# Binder substitutions against an ornithine lipid N-methyltransferase

The target is ornithine lipid N-methyltransferase from Flavobacteriales.

Target sequence: MRKMVKPIDFSKAKVIVELGPGNGIFTKGILERMSSDARLYSFELNETFYQHIKSELSDHRLTLLNETAEKIGEVLQADNIEKADYIVSSLPLTVIPTEVKTRILDNAKAHLAEDGAFIQFQYTLNAKKLLEERFDDVKIDFTAANIPPAFVYRCSN

Starting binder: QPYYPTPSFDEETGEAYMDFDTDKFEGPDLDTEEGREQDRAFEEELAAFLARVRLLRLLRRLRQQ

The two are predicted to dock like this:
């Protein structure tokens, strides 16, 4: 958890988008660190995970959506927000169908602030070329603190 | 042979780490058979390494008793 949120400057982050929170452990970690005036938009398509997070977390800064990550733009625009400062993702990008992941990544890039970062968390070392299709700089870190261990891709322009 | 990071285990601290030069790492092209083979080979190597880490951590804990 700490490694995924390490690239985030919480003193400056006002809008954070989370894709695929799963059981909500990272969601909780982000909420604990973000400022009182920041907003977190979390997209969880899986109904079971969505209901779990909804039952476990209550925070006025959190907008939890049972929607596809393809709707980042619509959701932010409804709150008069053009760009997120950070987008953090636990989506299984290398196994999602190409058409779907293309739309997700294009939408994420379109709504990421120029000086922001897209942060991908996954258990495999095979997403660099996919992420480089949209981002100029992709840095990778490895953590074995988790079991199984994980890779953190920090993507920026 | 394409560059991949080498995972390592520090027996003194019990930490797993990688000597990882992200600028040298190009990553596999999953649209090609060669890239899929590179990815599969690394995943097998990593899985074997992690299995060894689990054993080494258990032994380290027992030695500390």
């Amino acid at each position: 958890m700490r490694k995924m949120v390490k690239p985030i400057d919480f003193s400056k982050a006002k809008v954070i988008v989370e894709l695929g929170p799963g059981n909500g452990i990272f969601t909780k970690g982000i909420l604990e660190r973000m400022s009182s005036d920041a907003r977190l938009y979390s997209f969880e398509l899986n109904e079971t995970f969505y209901q779990h997070i909804k039952s476990e977390l209550s925070d006025h800064r959190l907008t939890l959506l049972n929607e596809t990550a393809e709707k980042i733009g619509e959701v932010l625009q409804a709150d008069n927000i053009e760009k997120a400062d950070y987008i953090v993702s636990s989506l299984p990008l290398t196994v999602i169908p190409t058409e779907v992941k293309t739309r997700i990544l294009d939408n994420a890039k379109a709504h990421l602030a120029e000086d922001g970062a897209f942060i991908q968390f996954q258990y495999t070392l095979n997403a660099k070329k996919l992420l480089e299709e949209r981002f100029d700089d992709v840095k990778i870190d490895f953590t074995a603190a988790n079991i199984p261990p994980a890779f953190v891709y920090r993507c920026s322009n | 042979q394409p560059y991949y990071p080498t995972p390592s285990f520090d027996e003194e601290t019990g930490e797993a780490y990688m000597d990882f030069d992200t600028d040298k790492f190009e990553g596999p092209d999953l649209d090609t058979e060669e890239g899929r083979e590179q990815d599969r080979a690394f995943e097998e190597e990593l899985a074997a390494f992690l299995a060894r880490v689990r054993l080494l951590r258990l032994l380290r804990r027992l030695r500390q008793q």

All structures here, and the effect of every substitution on binding, are computed predictions rather than measurements.

## Round 1: glutamate 26 to proline, leucine 30 to glutamate

Together these substitutions are predicted to destabilize the complex severely, leaving no reliable binding pose. In the starting binder's loop, Leu30 rests against the target's Thr94 and Asn126, while Glu26 only grazes its Lys128 and Lys129. A charge may be unwelcome where leucine sat, or proline may distort the loop. The starting binder remains the working design.

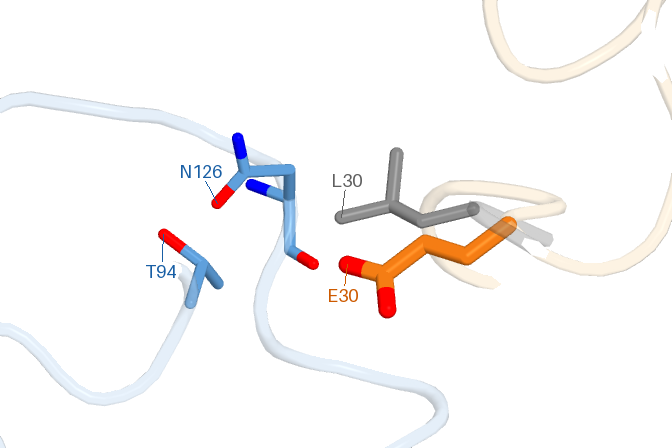
Leucine 30 to glutamate, overlaid on the earlier pose, with the old side chain gray, the new one orange and target residues Thr94 and Asn126 blue. Dashes in these pictures mark polar contacts in a single prediction; the text counts only contacts that most of the models share.

## Round 2: phenylalanine 25 to leucine, glutamate 26 to aspartate

Predicted binding is much weaker, and the variant cannot be placed with confidence. The binder's loop residue Phe25 lies against target residues Leu125, Lys128 and Ile140, and its backbone hydrogen-bonds to that lysine. Leucine may be too small to replace the ring, although the shorter acid at 26 could contribute.

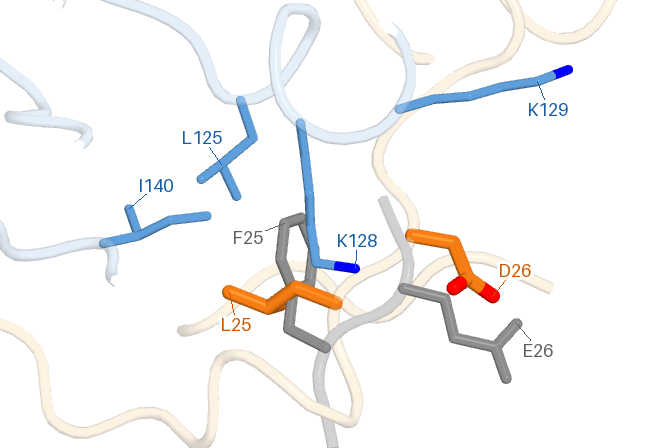
Phenylalanine 25 to leucine and glutamate 26 to aspartate, beside target Leu125, Lys128, Lys129 and Ile140.

## Round 3: serine 8 to glutamine, glutamate 43 to histidine

This variant is predicted to bind more tightly. On the binder's helix, Glu43 contacts only the target's Thr124. Histidine keeps that contact, adds packing against target Leu125 and hydrogen-bonds to its backbone, while binder Phe20 loses touch with that leucine.

Position 8, on a strand, makes no lasting target contact in either form, so histidine is the likelier cause, though it is not tested alone. Both substitutions enter the working design.

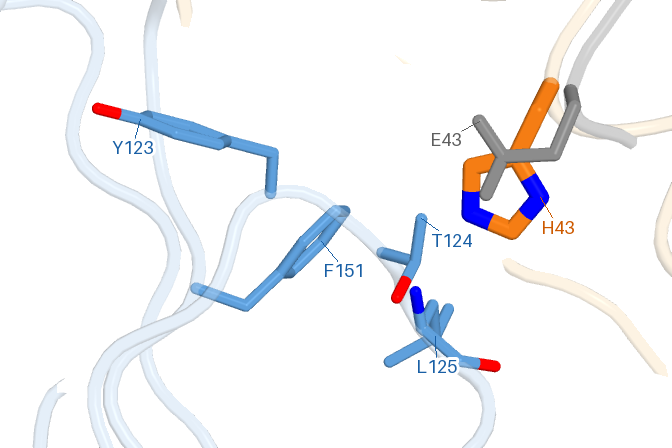
Glutamate 43 to histidine, with target Tyr123, Thr124, Leu125 and Phe151.

## Round 4: phenylalanine 25 to glutamine, glutamate 26 to aspartate

The pair sharply reduces predicted binding, and no dependable pose emerges. Glutamine offers a polar amide where the ring met the target's hydrophobic Leu125 and Ile140, probably a poor exchange. Aspartate 26 is again present, so the two effects cannot be separated.

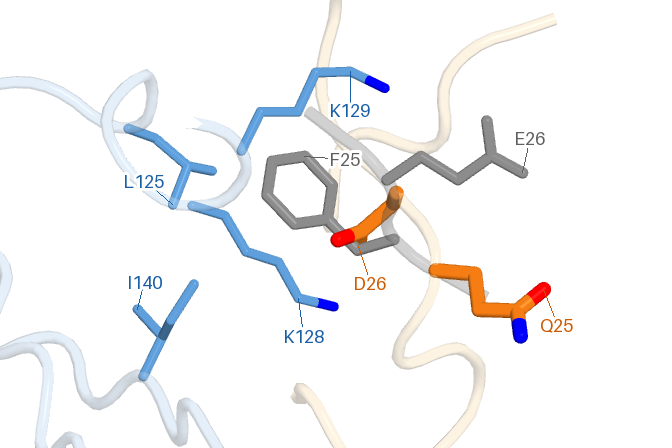
Phenylalanine 25 to glutamine and glutamate 26 to aspartate, overlaid on the earlier pose near target Leu125, Lys128, Lys129 and Ile140.

## Round 5: glutamate 15 to glycine, glycine 27 to isoleucine

The complex is predicted to be far less stable, with its arrangement uncertain. Contacts explain little: binder Glu15 merely brushes target Lys3, and binder Gly27 brushes target Lys129. Glycine may loosen the strand at 15, or the loop may need a backbone shape at 27 that isoleucine resists.

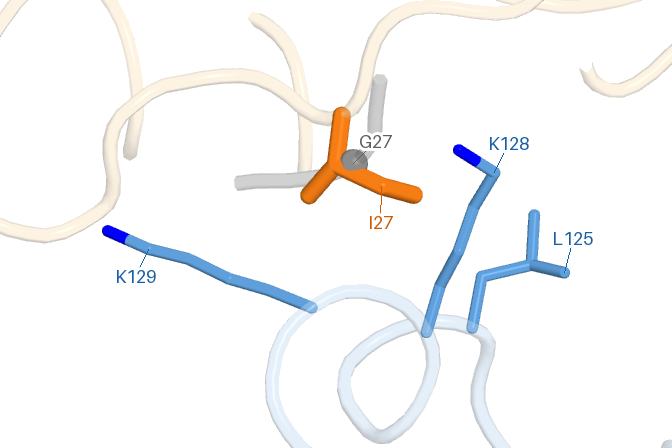
Glycine 27 to isoleucine, near target Leu125, Lys128 and Lys129.

## Round 6: phenylalanine 20 to isoleucine, leucine 55 to phenylalanine

Predicted binding improves. In the binder's loop, Phe20 touches the target's Ile140, whereas isoleucine meets both Ile140 and Phe151, suggesting that a compact, branched side chain fits this hydrophobic patch better. Helix position 55 has no persistent target contact before or after, though an indirect contribution remains possible. Both substitutions are carried forward.

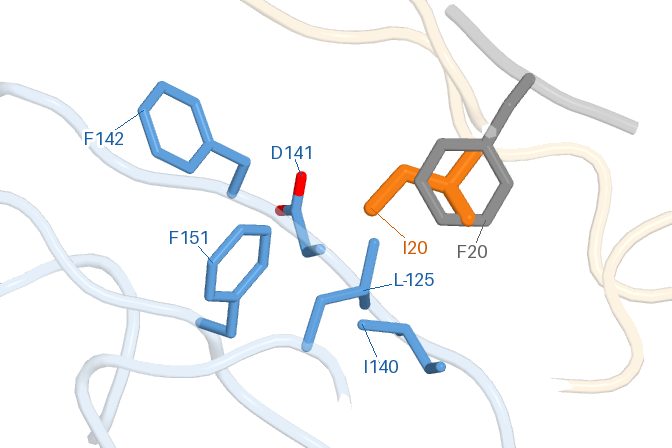
Phenylalanine 20 to isoleucine, with target Leu125, Ile140, Phe142 and Phe151.

## Round 7: proline 28 to leucine

With this single substitution, the binder is predicted to bind far more weakly. Both residues lie against the target's Asn126, so the contacts do not account for the loss. Proline restricts its own backbone and may hold the loop in a shape suited to binding.

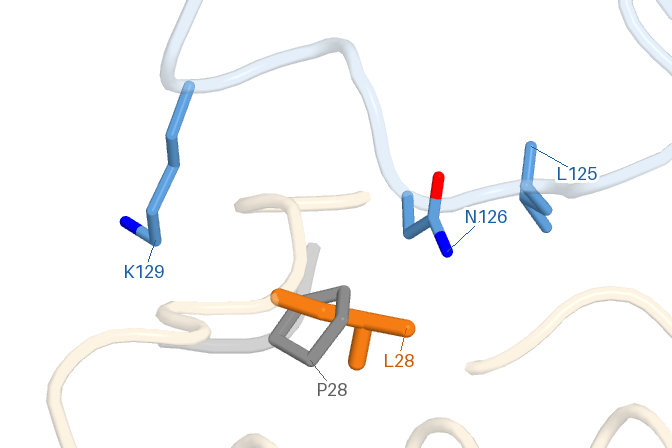
Proline 28 to leucine, beside target Leu125, Asn126 and Lys129.

## Round 8: threonine 22 to tyrosine

Predicted binding is weaker. The binder's loop residue Thr22 touches target Lys139 and hydrogen-bonds through its backbone to target Lys128. Tyrosine keeps the first contact but trades the second for packing against target Ile140 and a hydrogen bond to its backbone.

Meanwhile, binder Ile20 and Phe42 both lose the target's Phe151. The larger ring seems to gain local contacts at the expense of hydrophobic packing nearby, and threonine stays.

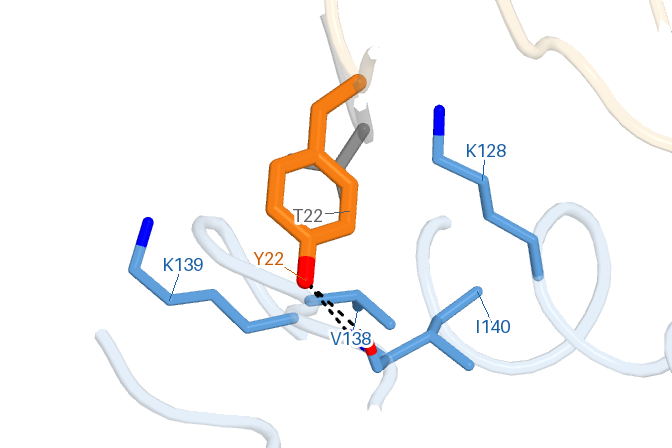
Threonine 22 to tyrosine, with target Lys128, Val138, Lys139 and Ile140.

## Round 9: isoleucine 20 to proline, leucine 30 to phenylalanine

These changes are predicted to destabilize the complex greatly, and the binder's placement becomes unclear. Proline may bend the loop away from the target's Ile140 and Phe151, while phenylalanine may crowd its Thr94 and Asn126. Either could be responsible.

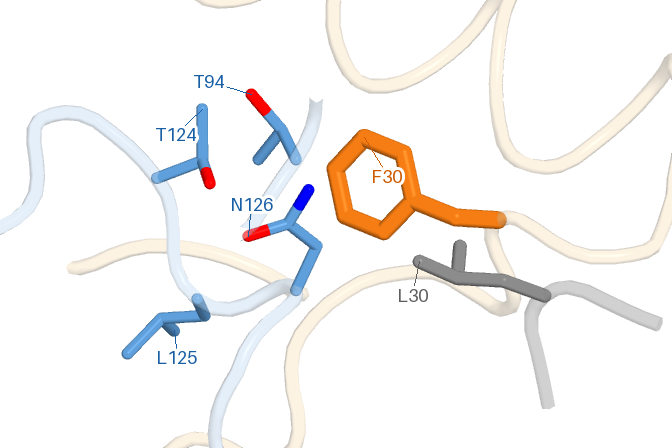
Leucine 30 to phenylalanine, near target Thr94, Thr124, Leu125 and Asn126.

## Round 10: phenylalanine 42 to leucine

A large reduction in predicted binding follows. From the binder's helix, Phe42 spans target Leu125 and Phe151, but leucine scarcely reaches the former and misses the latter. The neighbouring binder residue His43 also loses its packing and hydrogen bond with Leu125, so the ring appears both to fill space and to help position its neighbour.

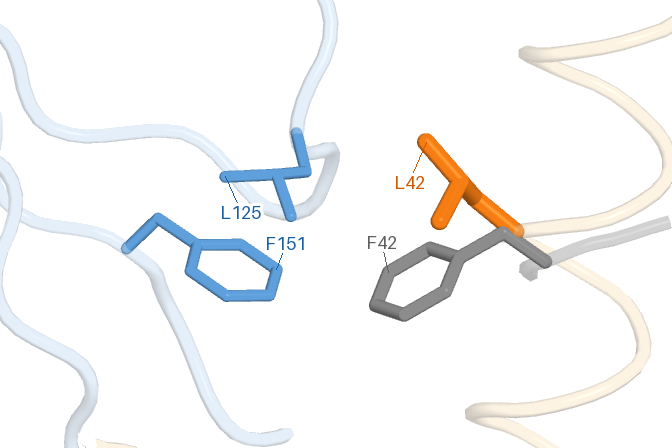
Phenylalanine 42 to leucine, with target Leu125 and Phe151.

## Round 11: leucine 50 to methionine

Methionine is predicted to stabilize the complex. Leucine at this helix position contacts the target's Pro149, and methionine keeps that contact while adding target Ala144. Its longer, flexible side chain plausibly covers more of this nonpolar loop surface. Met50 joins the working design.

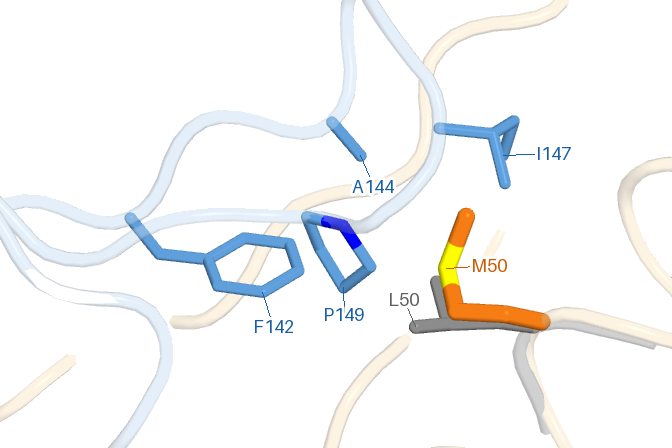
Leucine 50 to methionine, beside target Phe142, Ala144, Ile147 and Pro149.

## Round 12: isoleucine 20 to tyrosine

Predicted binding is much weaker, with no trustworthy pose. Phenylalanine was accommodated here earlier, so an aromatic ring alone is an incomplete explanation. Tyrosine's hydroxyl adds length and needs a hydrogen-bond partner, which may suit the target's Ile140 and Phe151 poorly.

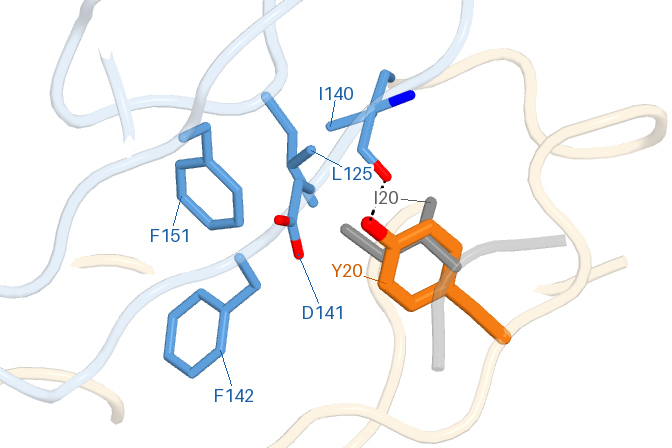
Isoleucine 20 to tyrosine, with target Leu125, Ile140, Phe142 and Phe151.

## Round 13: histidine 43 to tryptophan

The tryptophan variant is predicted to bind much more weakly. It gives up histidine's packing against target Thr124 and Leu125 and the hydrogen bond to the Leu125 backbone, and only skims target Tyr123. The double ring is probably too large for the space that histidine occupies.

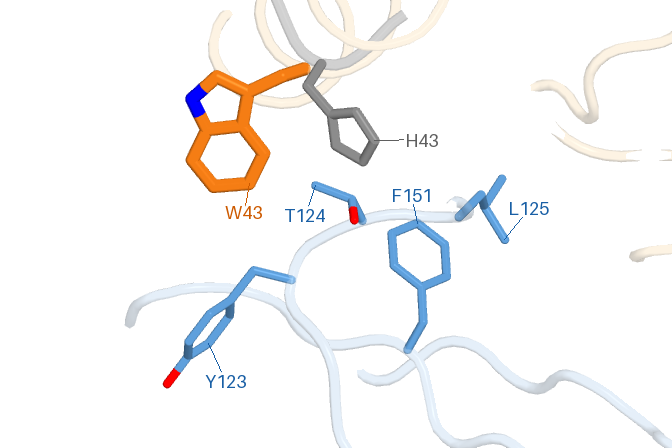
Histidine 43 to tryptophan, near target Tyr123, Thr124, Leu125 and Phe151.

## Round 14: proline 28 to phenylalanine, leucine 30 to proline

Predicted binding falls steeply. The binder's Phe28 keeps target Asn126 and adds packing and a backbone-to-backbone hydrogen bond with target Leu125, while binder Asp29 gains target Lys129. However, proline at 30 retains only Asn126, losing target Thr94.

Elsewhere, binder Pro5, Phe25 and Asp39 lose their packing against target Leu125, Lys128 and Asn126, respectively. Moving the proline probably reshapes the loop at a cost that the new contacts cannot repay.

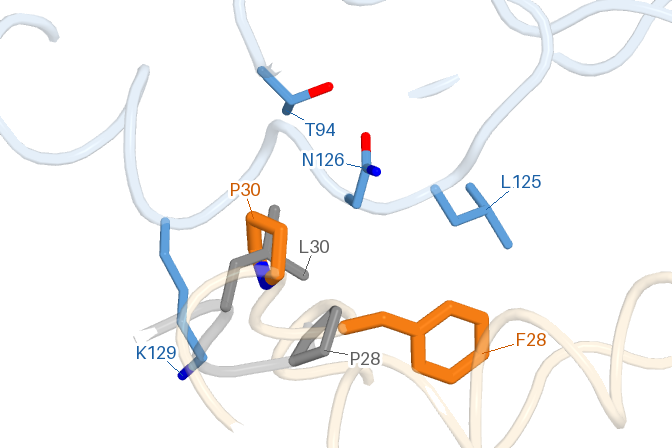
Proline 28 to phenylalanine and leucine 30 to proline, with target Thr94, Leu125, Asn126 and Lys129.

## Round 15: phenylalanine 25 to isoleucine

This substitution is predicted to destabilize the complex strongly, and the pose is unresolved. Here position 25 changes alone, and the replacement is still hydrophobic. The surface formed by the target's Leu125, Lys128 and Ile140 therefore seems to need the reach or flat face of the ring.

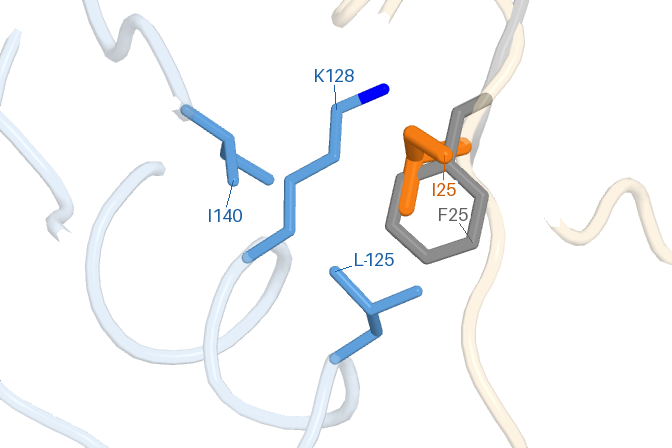
Phenylalanine 25 to isoleucine, beside target Leu125, Lys128 and Ile140.

## Round 16: methionine 18 to tyrosine, leucine 46 to histidine

Predicted binding is greatly reduced, without a convincing pose. The binder's Met18, in a loop, and Leu46, on the helix, both press against target Phe142 and Phe151, and Leu46 also meets target Pro149. Rigid, more polar rings may fit this greasy patch badly, though neither substitution can be singled out.

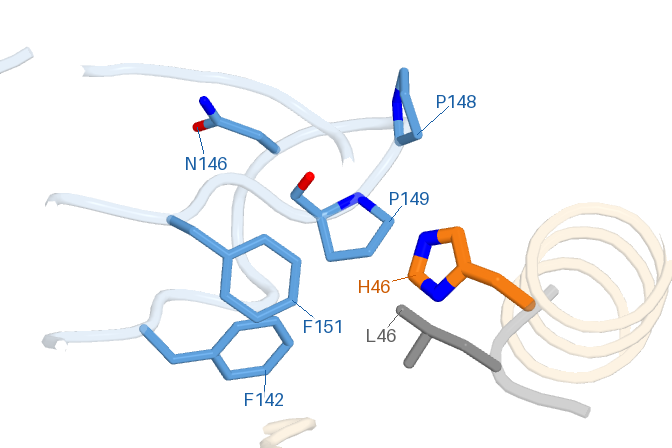
Leucine 46 to histidine, near target Phe142, Pro149 and Phe151.

## Round 17: isoleucine 20 to lysine, phenylalanine 25 to glutamate

The variant is predicted to bind far more weakly and has no well-defined placement. Both original side chains cover the target's Ile140. Burying charges there would strip them of water, a likely penalty on top of the lost hydrophobic packing.

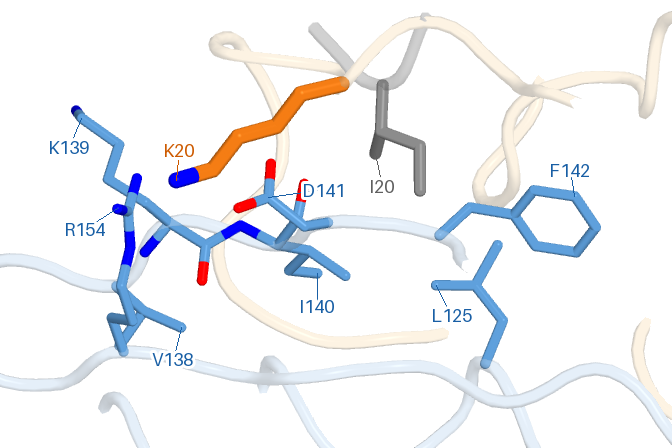
Isoleucine 20 to lysine, overlaid on the earlier pose near target Leu125, Ile140, Asp141 and Phe142.

## Round 18: isoleucine 20 to phenylalanine, phenylalanine 42 to leucine

The combination leaves predicted binding much weaker. The restored binder Phe20 contacts target Ile140 but not Phe151, and binder Leu42 hardly reaches target Leu125. Binder His43 loses target Thr124 and its hydrogen bond to Leu125, and binder Phe25 loses packing against target Lys128, although binder Asp29 gains target Lys129. Much of this echoes round 10, suggesting that a ring at 20 cannot stand in for one at 42.

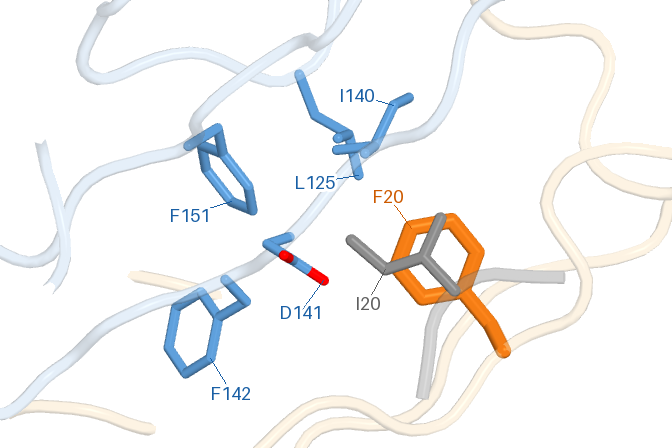
Isoleucine 20 to phenylalanine, with target Leu125, Ile140, Phe142 and Phe151.

## Round 19: phenylalanine 25 to valine, leucine 46 to methionine

A far less stable complex is predicted, with no reliable pose. Valine is smaller still than the isoleucine of round 15, so lost packing against target Leu125, Lys128 and Ile140 could suffice as an explanation. The separate effect of methionine at 46 is unknown.

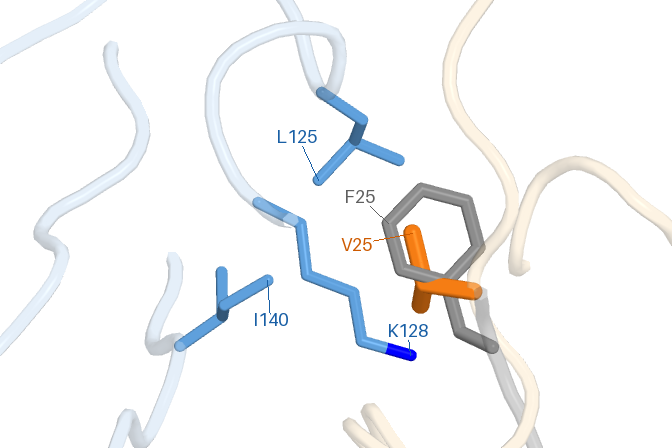
Phenylalanine 25 to valine, beside target Leu125, Lys128 and Ile140.

## The final design

The best design is the working design from round 11. It carries serine 8 to glutamine, phenylalanine 20 to isoleucine, glutamate 43 to histidine, leucine 50 to methionine and leucine 55 to phenylalanine. Its predicted binding is much stronger than the starting binder's, and its interface is modelled with confidence.

Final sequence: QPYYPTPQFDEETGEAYMDIDTDKFEGPDLDTEEGREQDRAFHEELAAFMARVRFLRLLRRLRQQ

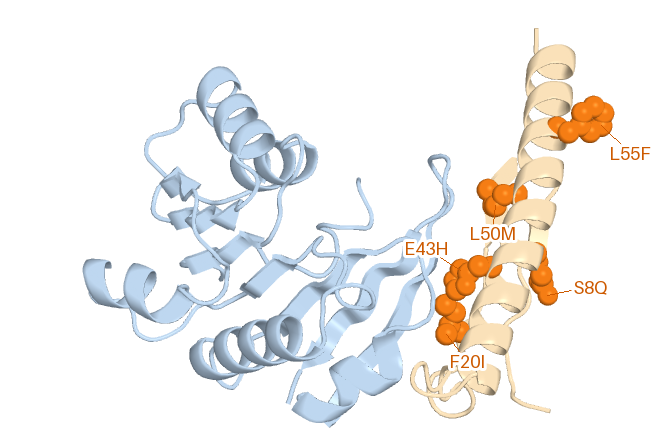
The whole final complex, with the target pale blue, the binder pale orange and side chains that differ from the start as orange spheres.

## What this target wants from a binder

The predictions favor closely fitted hydrophobic side chains over the target's Leu125, Ile140, Phe142 and Phe151. On the binder, that means phenylalanine at 25 and 42 and a compact isoleucine at 20. Binder Met18 and Leu46 complete this patch, though they were changed only in paired substitutions.

Along the binder's helix, the predictions favor histidine at 43, a small ring able to hydrogen-bond to the target's Leu125 backbone, and flexible methionine at 50, reaching target Ala144 and Pro149. Binder Asp39, Arg54 and Arg57 contact target Asn126, Ile147 and Ala144, respectively, but were never varied.

In the binder's loop, the predictions support keeping the small Thr22 and rigid Pro28 and, less directly, Gly27 and Leu30. They argue against aliphatic replacements at 25 or 42, polar or charged groups on the hydrophobic patch, and bulky rings at 22 or 43. A new contact is worth judging together with whatever the neighbouring residues lose.